# Interface mutations in a minibinder against a carbon-nitrogen hydrolase family protein

The starting design is a helical minibinder of 72 residues with no well-defined placement on its target, a carbon-nitrogen hydrolase family protein from Hyphomonadaceae. All structures and outcomes described here are computed predictions, untested by experiment.

Target sequence: MRVAAAQTVEFVGEVEKASVHAINLVERSKEAGSSLICFPEGYLQGYIASVVHIERFALSIDAPEIQDFLSRLPENSPTVVLGFIEALGGGFSNCAAIIQNRQITGCYRKTHLLARENMFMAGEAYPVFEADGLRFGVNICYDANFPEAAQSIRDQGAKLLVCCANNMLPRTIAEKWKNRHNSIRGQRCRETGLWLLSSDVTGCRDECVAWGPTSLLDPSGRVVQQLPLDEPGLLLAEVTV

Starting design: NDDEDISDEELDFIMFNLLLYAFYLRNKGIINKDSDPDEAVSQIIKKVAPEYADSKRVRKEFKETYIEYIMR

Structure prediction before any mutation:
């Protein structure tokens, strides 16, 4: 099965710009024959874990901005895994929307929150979804550091783990973890036999920097394919099951 | 809370979370280079990883990192 993953700059508070860019990447992934494309954590609004940003830019699934985005997706689009900040019944979630046939057919909500992410309601499950006969689950960034997150997805019969990440981190932390993200993700693959497709950000914001990585890892934890760390782009790869 | 049972991988996760919160507090102006490092470290550990509040290993490792990266 052909898969795609976006490596993007952040469009902070720029939902229309993020939407247009996502639509262009969905079109390119469709033309390449992909069954799935994934986007970074908090992609639609840019991921700033602050109450001010989240209250200003969080969107419900019924919001006009979300419905407009769905309506603009190409006919016969691949399954889209879209990171966004969700407004939900008096609270907020760090979400990944599963989009099929221009509809949100499911959501995953980040289960393992960092201390600075305490304004979010944590998810309570690891749902599994399907794209062209391949079962997959989702981790959002920090979730992948917890073996039980990948284990639950494996136990439900998934073959692919989609990791939506945003490693726009203070420079000292970014330098320390630059080469550790794929090591940890590789360990999850070895433990479960899952393939792992990650989507991440690149660029700078204030004192923060991001270098992805956006990669496909095989069940042995090897990096099969990866985008250059410092460039936006679209990863096109193949999962063999 | 036995320090002897903390793996190196677990310690890395704890340090990642603690440091990220320390940078958050500094960006908010809640802590700075003049803050008491012992008090700041204790408060951050209690907030972020309260199960390690009495861990000498976690406190030592985080204090060294805090002084190096936050108080610069």
């Amino acid at each position: 099965m052909r898969v795609a993953a976006a490596q993007t700059v952040e469009f902070v508070g720029e939902v229309e710009k993020a939407s247009v860019h996502a639509i262009n990447l969905v079109e390119r992934s469709k033309e390449a024959g992909s069954s799935l494309i994934c986007f970074p954590e908090g992609y639609l609004q840019g991921y700033i874990a602050s109450v001010v940003h989240i209250e200003r830019f969080a969107l419900s699934i019924d919001a006009p901005e979300i419905q407009d985005f769905l309506s603009r997706l190409p006919e016969n689009s691949p399954t889209v895994v879209l990171g966004f900040i969700e407004a939900l019944g008096g609270g907020f979630s760090n979400c990944a929307a599963i989009i099929q046939n221009r509809q949100i057919t499911g959501c995953y909500r980040k289960t393992h929150l960092l201390a600075r992410e305490n304004m979010f309601m944590a998810g309570e499950a690891y749902p599994v979804f399907e794209a062209d006969g391949l079962r997959f689950g989702v981790n959002i960034c920090y979730d992948a550091n917890f073996p039980e997150a990948a284990q639950s997805i494996r136990d439900q019969g998934a073959k692919l783990l989609v990791c939506c990440a945003n490693n726009m981190l203070p420079r000292t932390i970014a330098e320390k973890w630059k080469n550790r993200h794929n090591s940890i993700r590789g360990q999850r693959c070895r433990e479960t036999g899952l393939w792992l497709l990650s989507s991440d950000v690149t660029g700078c914001r204030d004192e923060c920097v991001a270098w992805g990585p956006t990669s496909l890892l095989d069940p042995s934890g090897r990096v099969v394919q990866q985008l250059p760390l410092d460039e936006p782009g679209l990863l096109l790869a193949e999962v063999t099951v | 809370n036995d320090d002897e049972d903390i793996s190196d991988e677990e310690l890395d996760f704890i340090m990642f979370n603690l440091l990220l919160y320390a940078f958050y507090l500094r960006n908010k102006g809640i802590i700075n280079k003049d803050s008491d490092p012992d008090e700041a470290v204790s408060q951050i550990i209690k907030k972020v990883a309260p199960e390690y509040a009495d861990s000498k290993r976690v406190r030592k490792e985080f204090k060294e990192t805090y002084i190096e990266y936050i108080m610069r």

Each variant is made from and compared with the baseline, the best design up to that point. All mutations are in the binder.

## 1. E9D/F23K

In the first helix, Glu9 is shortened and aromatic Phe23 becomes a charged lysine; neither has assignable contacts beforehand. For the E9D/F23K variant, the predicted binding affinity declines. Its placement also remains uncertain, so contacts cannot explain the result, and the starting design stays the baseline.

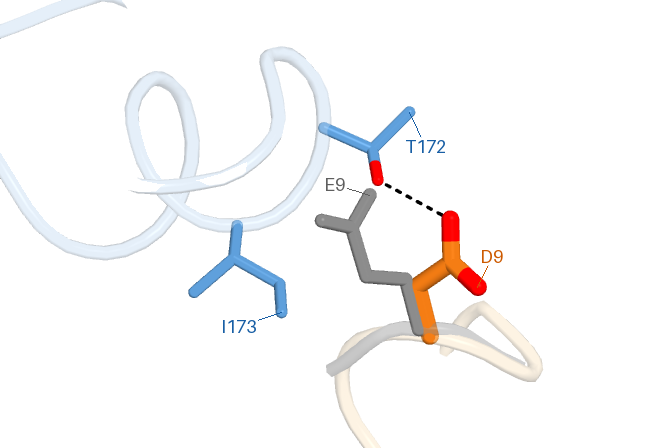
E9D near target Thr172 and Ile173, with the old binder laid onto the new pose (old side chain gray, new side chain orange, target residues blue). These views use one predicted model apiece and draw its polar contacts as dashes; some don't hold up in repeat predictions, and the text doesn't count them.

## 2. E9T/E10D

Glu9 becomes a small, neutral threonine and Glu10 a shorter acid, again with no defined partners beforehand. With E9T/E10D in place, predicted binding rises sharply, and the binder adopts a definite pose. Thr9 rests against target Ser183, Ile184 and Gln187, while Asp10 forms a hydrogen bond to target Gln187 and a salt bridge with Arg188. Threonine plausibly suits this partly nonpolar patch better than glutamate, although the two contributions cannot be separated. Both mutations are carried forward.

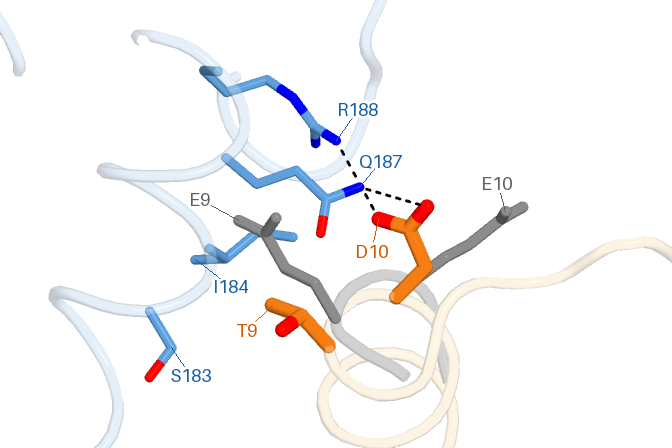
E9T/E10D with target Ser183, Ile184, Gln187 and Arg188, the old binder superimposed on the new pose.

## 3. T9D/F16W

Thr9, against target Ser183, Ile184 and Gln187, becomes aspartate. Phe16, nestled among target Leu169, Ile173, Trp177 and His181, grows to tryptophan. In the prediction, T9D/F16W seems to hurt binding badly, and no reliable pose remains. Charge at position 9, crowding at position 16 or both may be responsible. The baseline is unchanged.

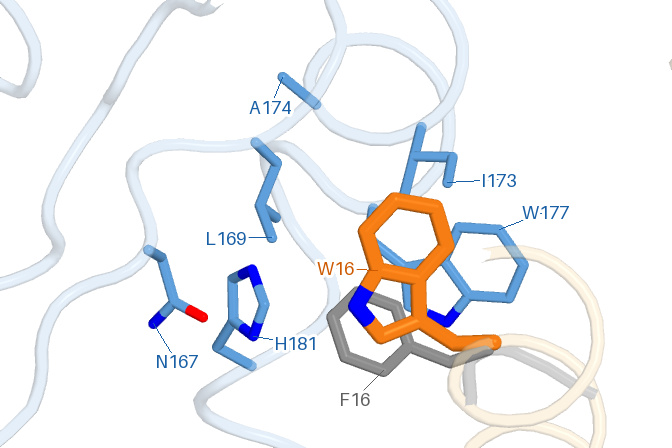
F16W among target Leu169, Ile173, Trp177 and His181, the variant superimposed on the earlier design's pose.

## 4. F13V/N17Q

Valine replaces Phe13, which contacts target Trp177, Arg180, His181 and Ile184, and glutamine replaces Asn17, which touches target Tyr142. Against the target, F13V/N17Q makes for a much worse predicted binder. The variant has no dependable placement. Valine probably cannot cover the surface that the ring does, though the longer amide may also contribute. Neither mutation is kept.

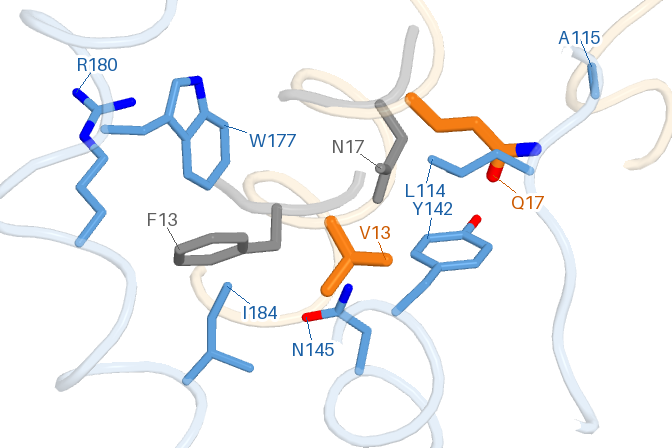
F13V/N17Q with target Tyr142, Asn145, Trp177, Arg180 and Ile184.

## 5. K47R

Lys47, in the second helix, touches target Ala115 and is exchanged for arginine, preserving its charge. The modelled effect of K47R is a large impairment. Arg47 still touches Ala115 and adds a hydrogen bond to its backbone. Elsewhere, however, binder Ser7 and Asp10 lose their hydrogen bonds to target Gln187, and Phe13 parts from target His181. Accommodating the larger group may shift the binder at the expense of its first helix. Lys47 is retained.

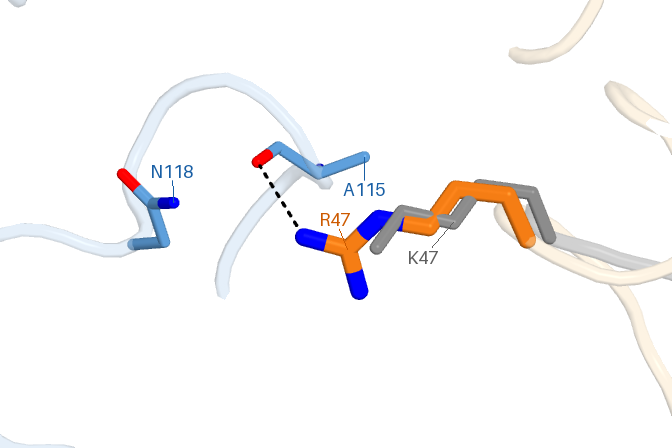
K47R beside target Ala115 and Asn118.

## 6. F16Y/L20Q

Phe16, among target Leu169, Ile173, Trp177 and His181, gains a hydroxyl. Leu20, which covers target Leu169, Pro170 and Ile173, becomes glutamine. For the F16Y/L20Q variant, the computed affinity declines steeply.

Tyr16 leaves His181, reaches target Leu114 and Tyr142, and hydrogen-bonds to Asn167. Gln20 bonds to target Arg116 but gives up Leu169 and Pro170. Binder Asn17 and Val48 gain contacts around target Ala115, while Ser7 loses target Gln187 and Thr9 loses Ser183 and Ile184. The new polar contacts apparently do not repay the disturbed packing, and the variant is dropped.

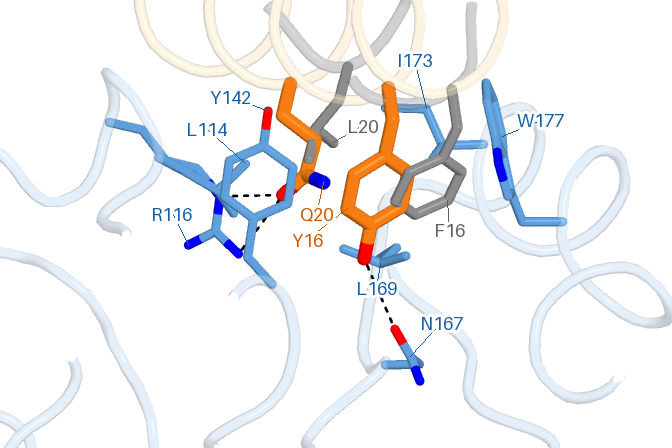
F16Y/L20Q with target Arg116, Tyr142, Asn167, Leu169 and Ile173.

## 7. A49R/Y69S

Ala49, a loop residue with no consistent target contact, becomes arginine. Serine replaces Tyr69 of the third helix, which lies against target Thr172 and Lys176 and hydrogen-bonds to the latter. With A49R/Y69S in place, predicted binding rises. Arg49 reaches target Phe146, whereas Ser69 has no lasting partner. Arginine's long chain and flat cationic tip suit an aromatic surface, which may outweigh the lost contacts. This variant becomes the baseline.

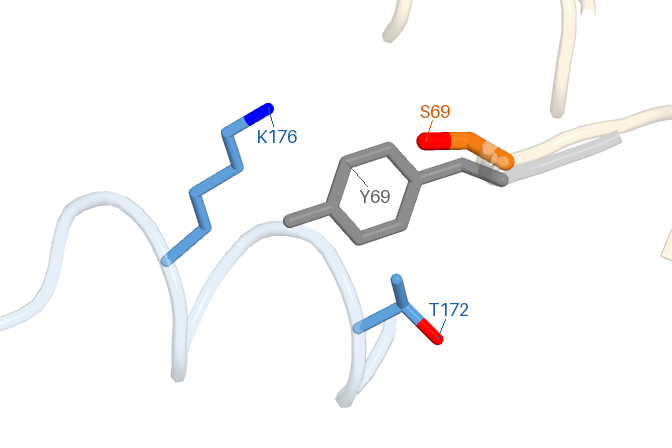
Y69S beside target Thr172 and Lys176.

## 8. S69Y

Ser69, which makes no persistent contact, reverts to tyrosine. In the model, S69Y seems to help binding. Tyr69 regains its packing with target Thr172 and Lys176 and its hydrogen bond, although Phe13 loses a contact with target Asn145. The ring likely supplies reach that serine lacks. This new baseline differs from variant 2 only by A49R, so the arginine accounts for the net gain over that design.

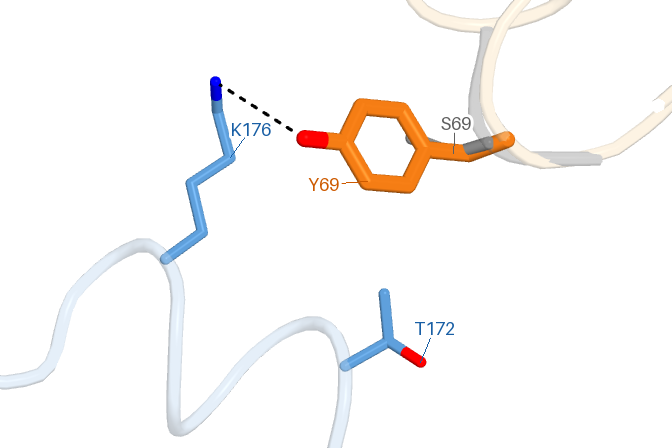
S69Y beside target Thr172 and Lys176.

## 9. L19V/R49Y

Leu19, against target Ile173 and Trp177, is shortened to valine, and Arg49, on target Phe146, becomes tyrosine. Against the target, L19V/R49Y is expected to make a far worse binder. No clear pose survives. Valine's shorter reach and lower helix propensity offer one explanation, and removal of the arginine another. Neither mutation is carried forward.

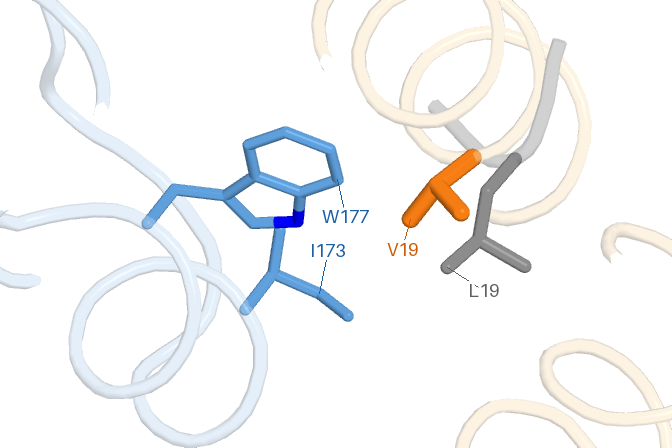
L19V next to target Ile173 and Trp177.

## 10. L19Y/K47Y

Tyrosines replace Leu19, which contacts target Ile173 and Trp177, and Lys47, which contacts target Ala115. The prediction for L19Y/K47Y is a marked impairment. Both tyrosines keep those partners, and Phe13 gains target Asn145. However, Asn17 loses its hydrogen bond to Asn145, and binder Leu20 and Phe23 separate from target Pro170 and Thr172, respectively. One or both rings may wedge the first helix out of position. The baseline stands.

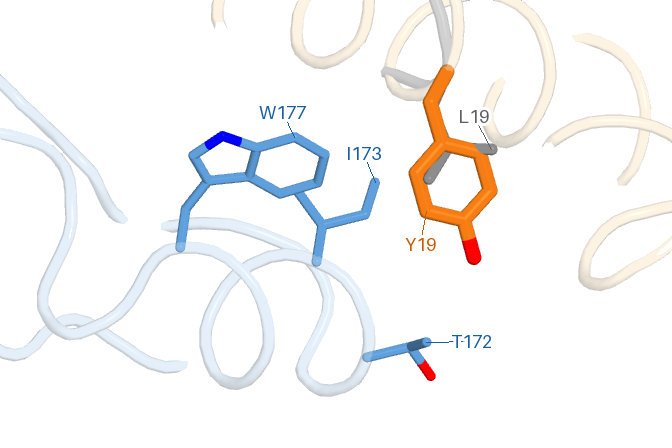
L19Y with target Thr172, Ile173 and Trp177.

## 11. D10E/F13S

Asp10, bonded to target Gln187 and Arg188 and close to the like-charged Glu191, is lengthened. Phe13, on target Trp177, Arg180, His181 and Ile184, becomes serine. For the D10E/F13S variant, the predicted affinity declines. Glu10 keeps the salt bridge and remains near Glu191 but loses Gln187, while Ser13 touches only Ile184. Binder Asn17, Leu20 and Phe23 lose the same contacts as in variant 10. Reduced aromatic packing is a plausible cause, though it is not isolated, and the variant is set aside.

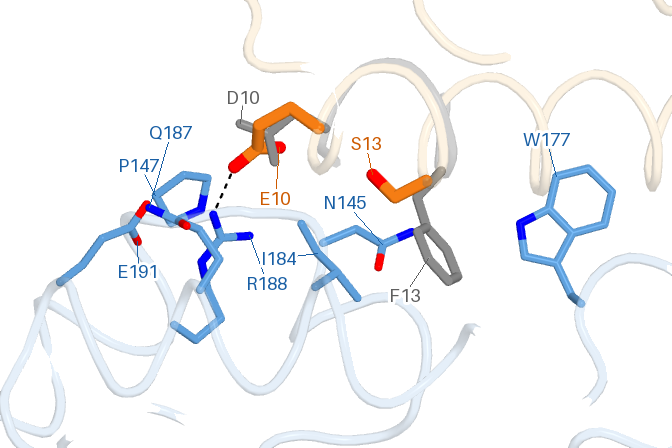
D10E/F13S with target Trp177, Ile184, Gln187, Arg188 and Glu191.

## 12. L19T

Leu19, which spans target Ile173 and Trp177, changes alone to threonine. With L19T in place, modelled binding falls sharply. Thr19 reaches only Ile173. Although Phe13 picks up target Asn145, Tyr69 loses its contact with target Thr172 and its hydrogen bond to Lys176. Leucine's particular size and nonpolar shape appear to help seat the binder here, and it is retained.

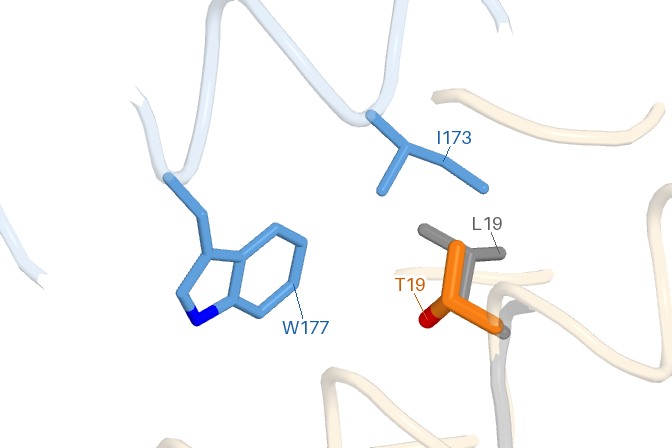
L19T next to target Ile173 and Trp177.

## 13. T9D

Thr9, against target Ser183, Ile184 and Gln187, becomes aspartate, this time on its own. T9D seems to hurt predicted binding severely. Asp9 forms a salt bridge with target Arg190 but keeps only Ser183 of the former partners. Target Asn145 gains contact with binder Phe13 and loses its hydrogen bond to binder Asn17. The ion pair apparently cannot replace threonine's close fit, so Thr9 stays.

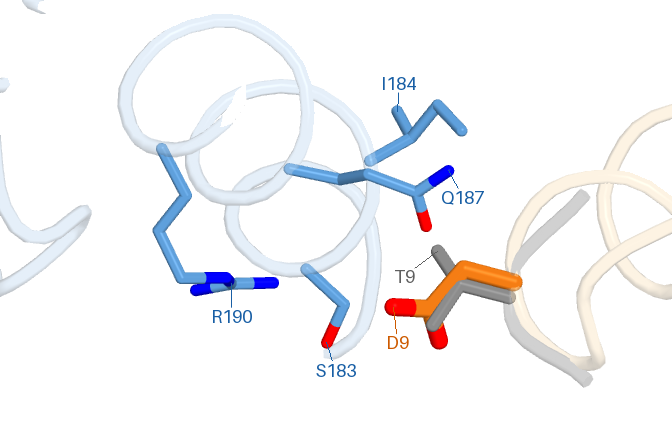
T9D with target Ser183, Ile184, Gln187 and Arg190.

## 14. D12K/F13V

Lysine replaces Asp12, which touches and hydrogen-bonds to target Trp177 and pairs with Arg180. Valine replaces Phe13, which contacts both of these as well as target His181 and Ile184. Against the target, D12K/F13V makes for a much weaker binder in the model, with no settled pose. Lysine may be repelled by Arg180, but F13V also appears in variant 4, so the cost of the charge reversal is unresolved. Both mutations are discarded.

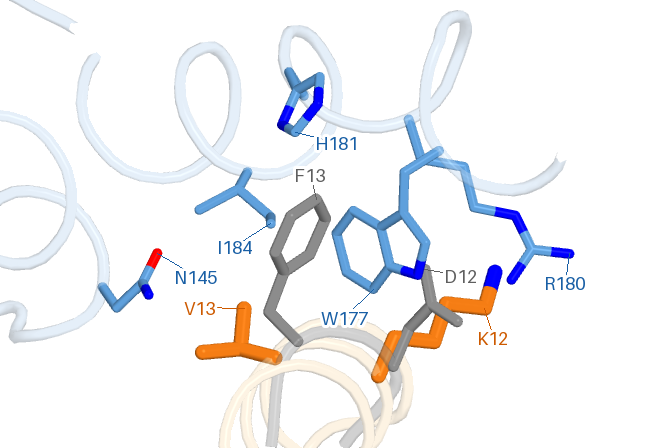
D12K/F13V with target Trp177, Arg180, His181 and Ile184.

## 15. T9F

Phenylalanine replaces Thr9 at its contact with target Ser183, Ile184 and Gln187. The computed effect of T9F is a severe impairment, and the binder can no longer be placed reliably. Together with T9D, this suggests that the site accepts a compact, uncharged side chain more readily than an acid or a large ring. The mutation is not kept.

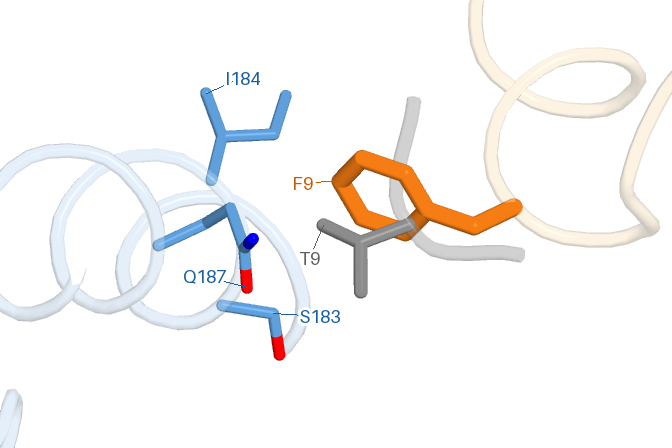
T9F beside target Ser183, Ile184 and Gln187.

## The best design and what the target favors

The best design is variant 8, which carries E9T/E10D/A49R and is predicted to bind far better than the start, with a well-defined interface.

Final design: NDDEDISDTDLDFIMFNLLLYAFYLRNKGIINKDSDPDEAVSQIIKKVRPEYADSKRVRKEFKETYIEYIMR

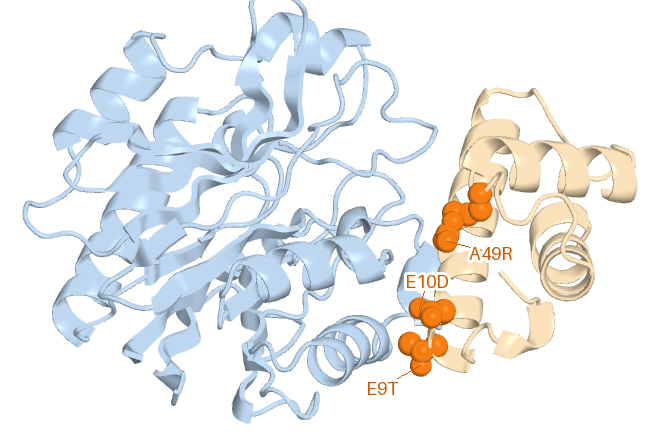
The whole final complex, with the target pale blue, the binder pale orange and the side chains that differ from the start as orange spheres.

The predictions favor an interface carried by the binder's first helix. Its hydrophobic face, formed by Phe13, Phe16, Leu19, Leu20 and Phe23, covers the target from Leu169 to Ile184, centering on Ile173 and Trp177. Beside it, compact Thr9 fits against target Ile184, the short acids Asp10 and Asp12 pair with target Arg188 and Arg180, and Ser7 and Asn17 hydrogen-bond to target Gln187 and Asn145. Further support comes from Lys47 on target Ala115, Arg49 on target Phe146, and Tyr69 on target Thr172 and Lys176.

Comparisons differing by one residue support threonine at 9, leucine at 19, lysine at 47, arginine at 49 and tyrosine at 69. The preferences at 10, 12, 13, 16, 17 and 20 rest on paired mutations and are less certain. The predictions disfavor an acid or a large ring at position 9, and variants that shrink, enlarge or add polarity to the central hydrophobic residues. They favor preserving the fit of the whole first helix over gaining a local hydrogen bond or salt bridge at its expense.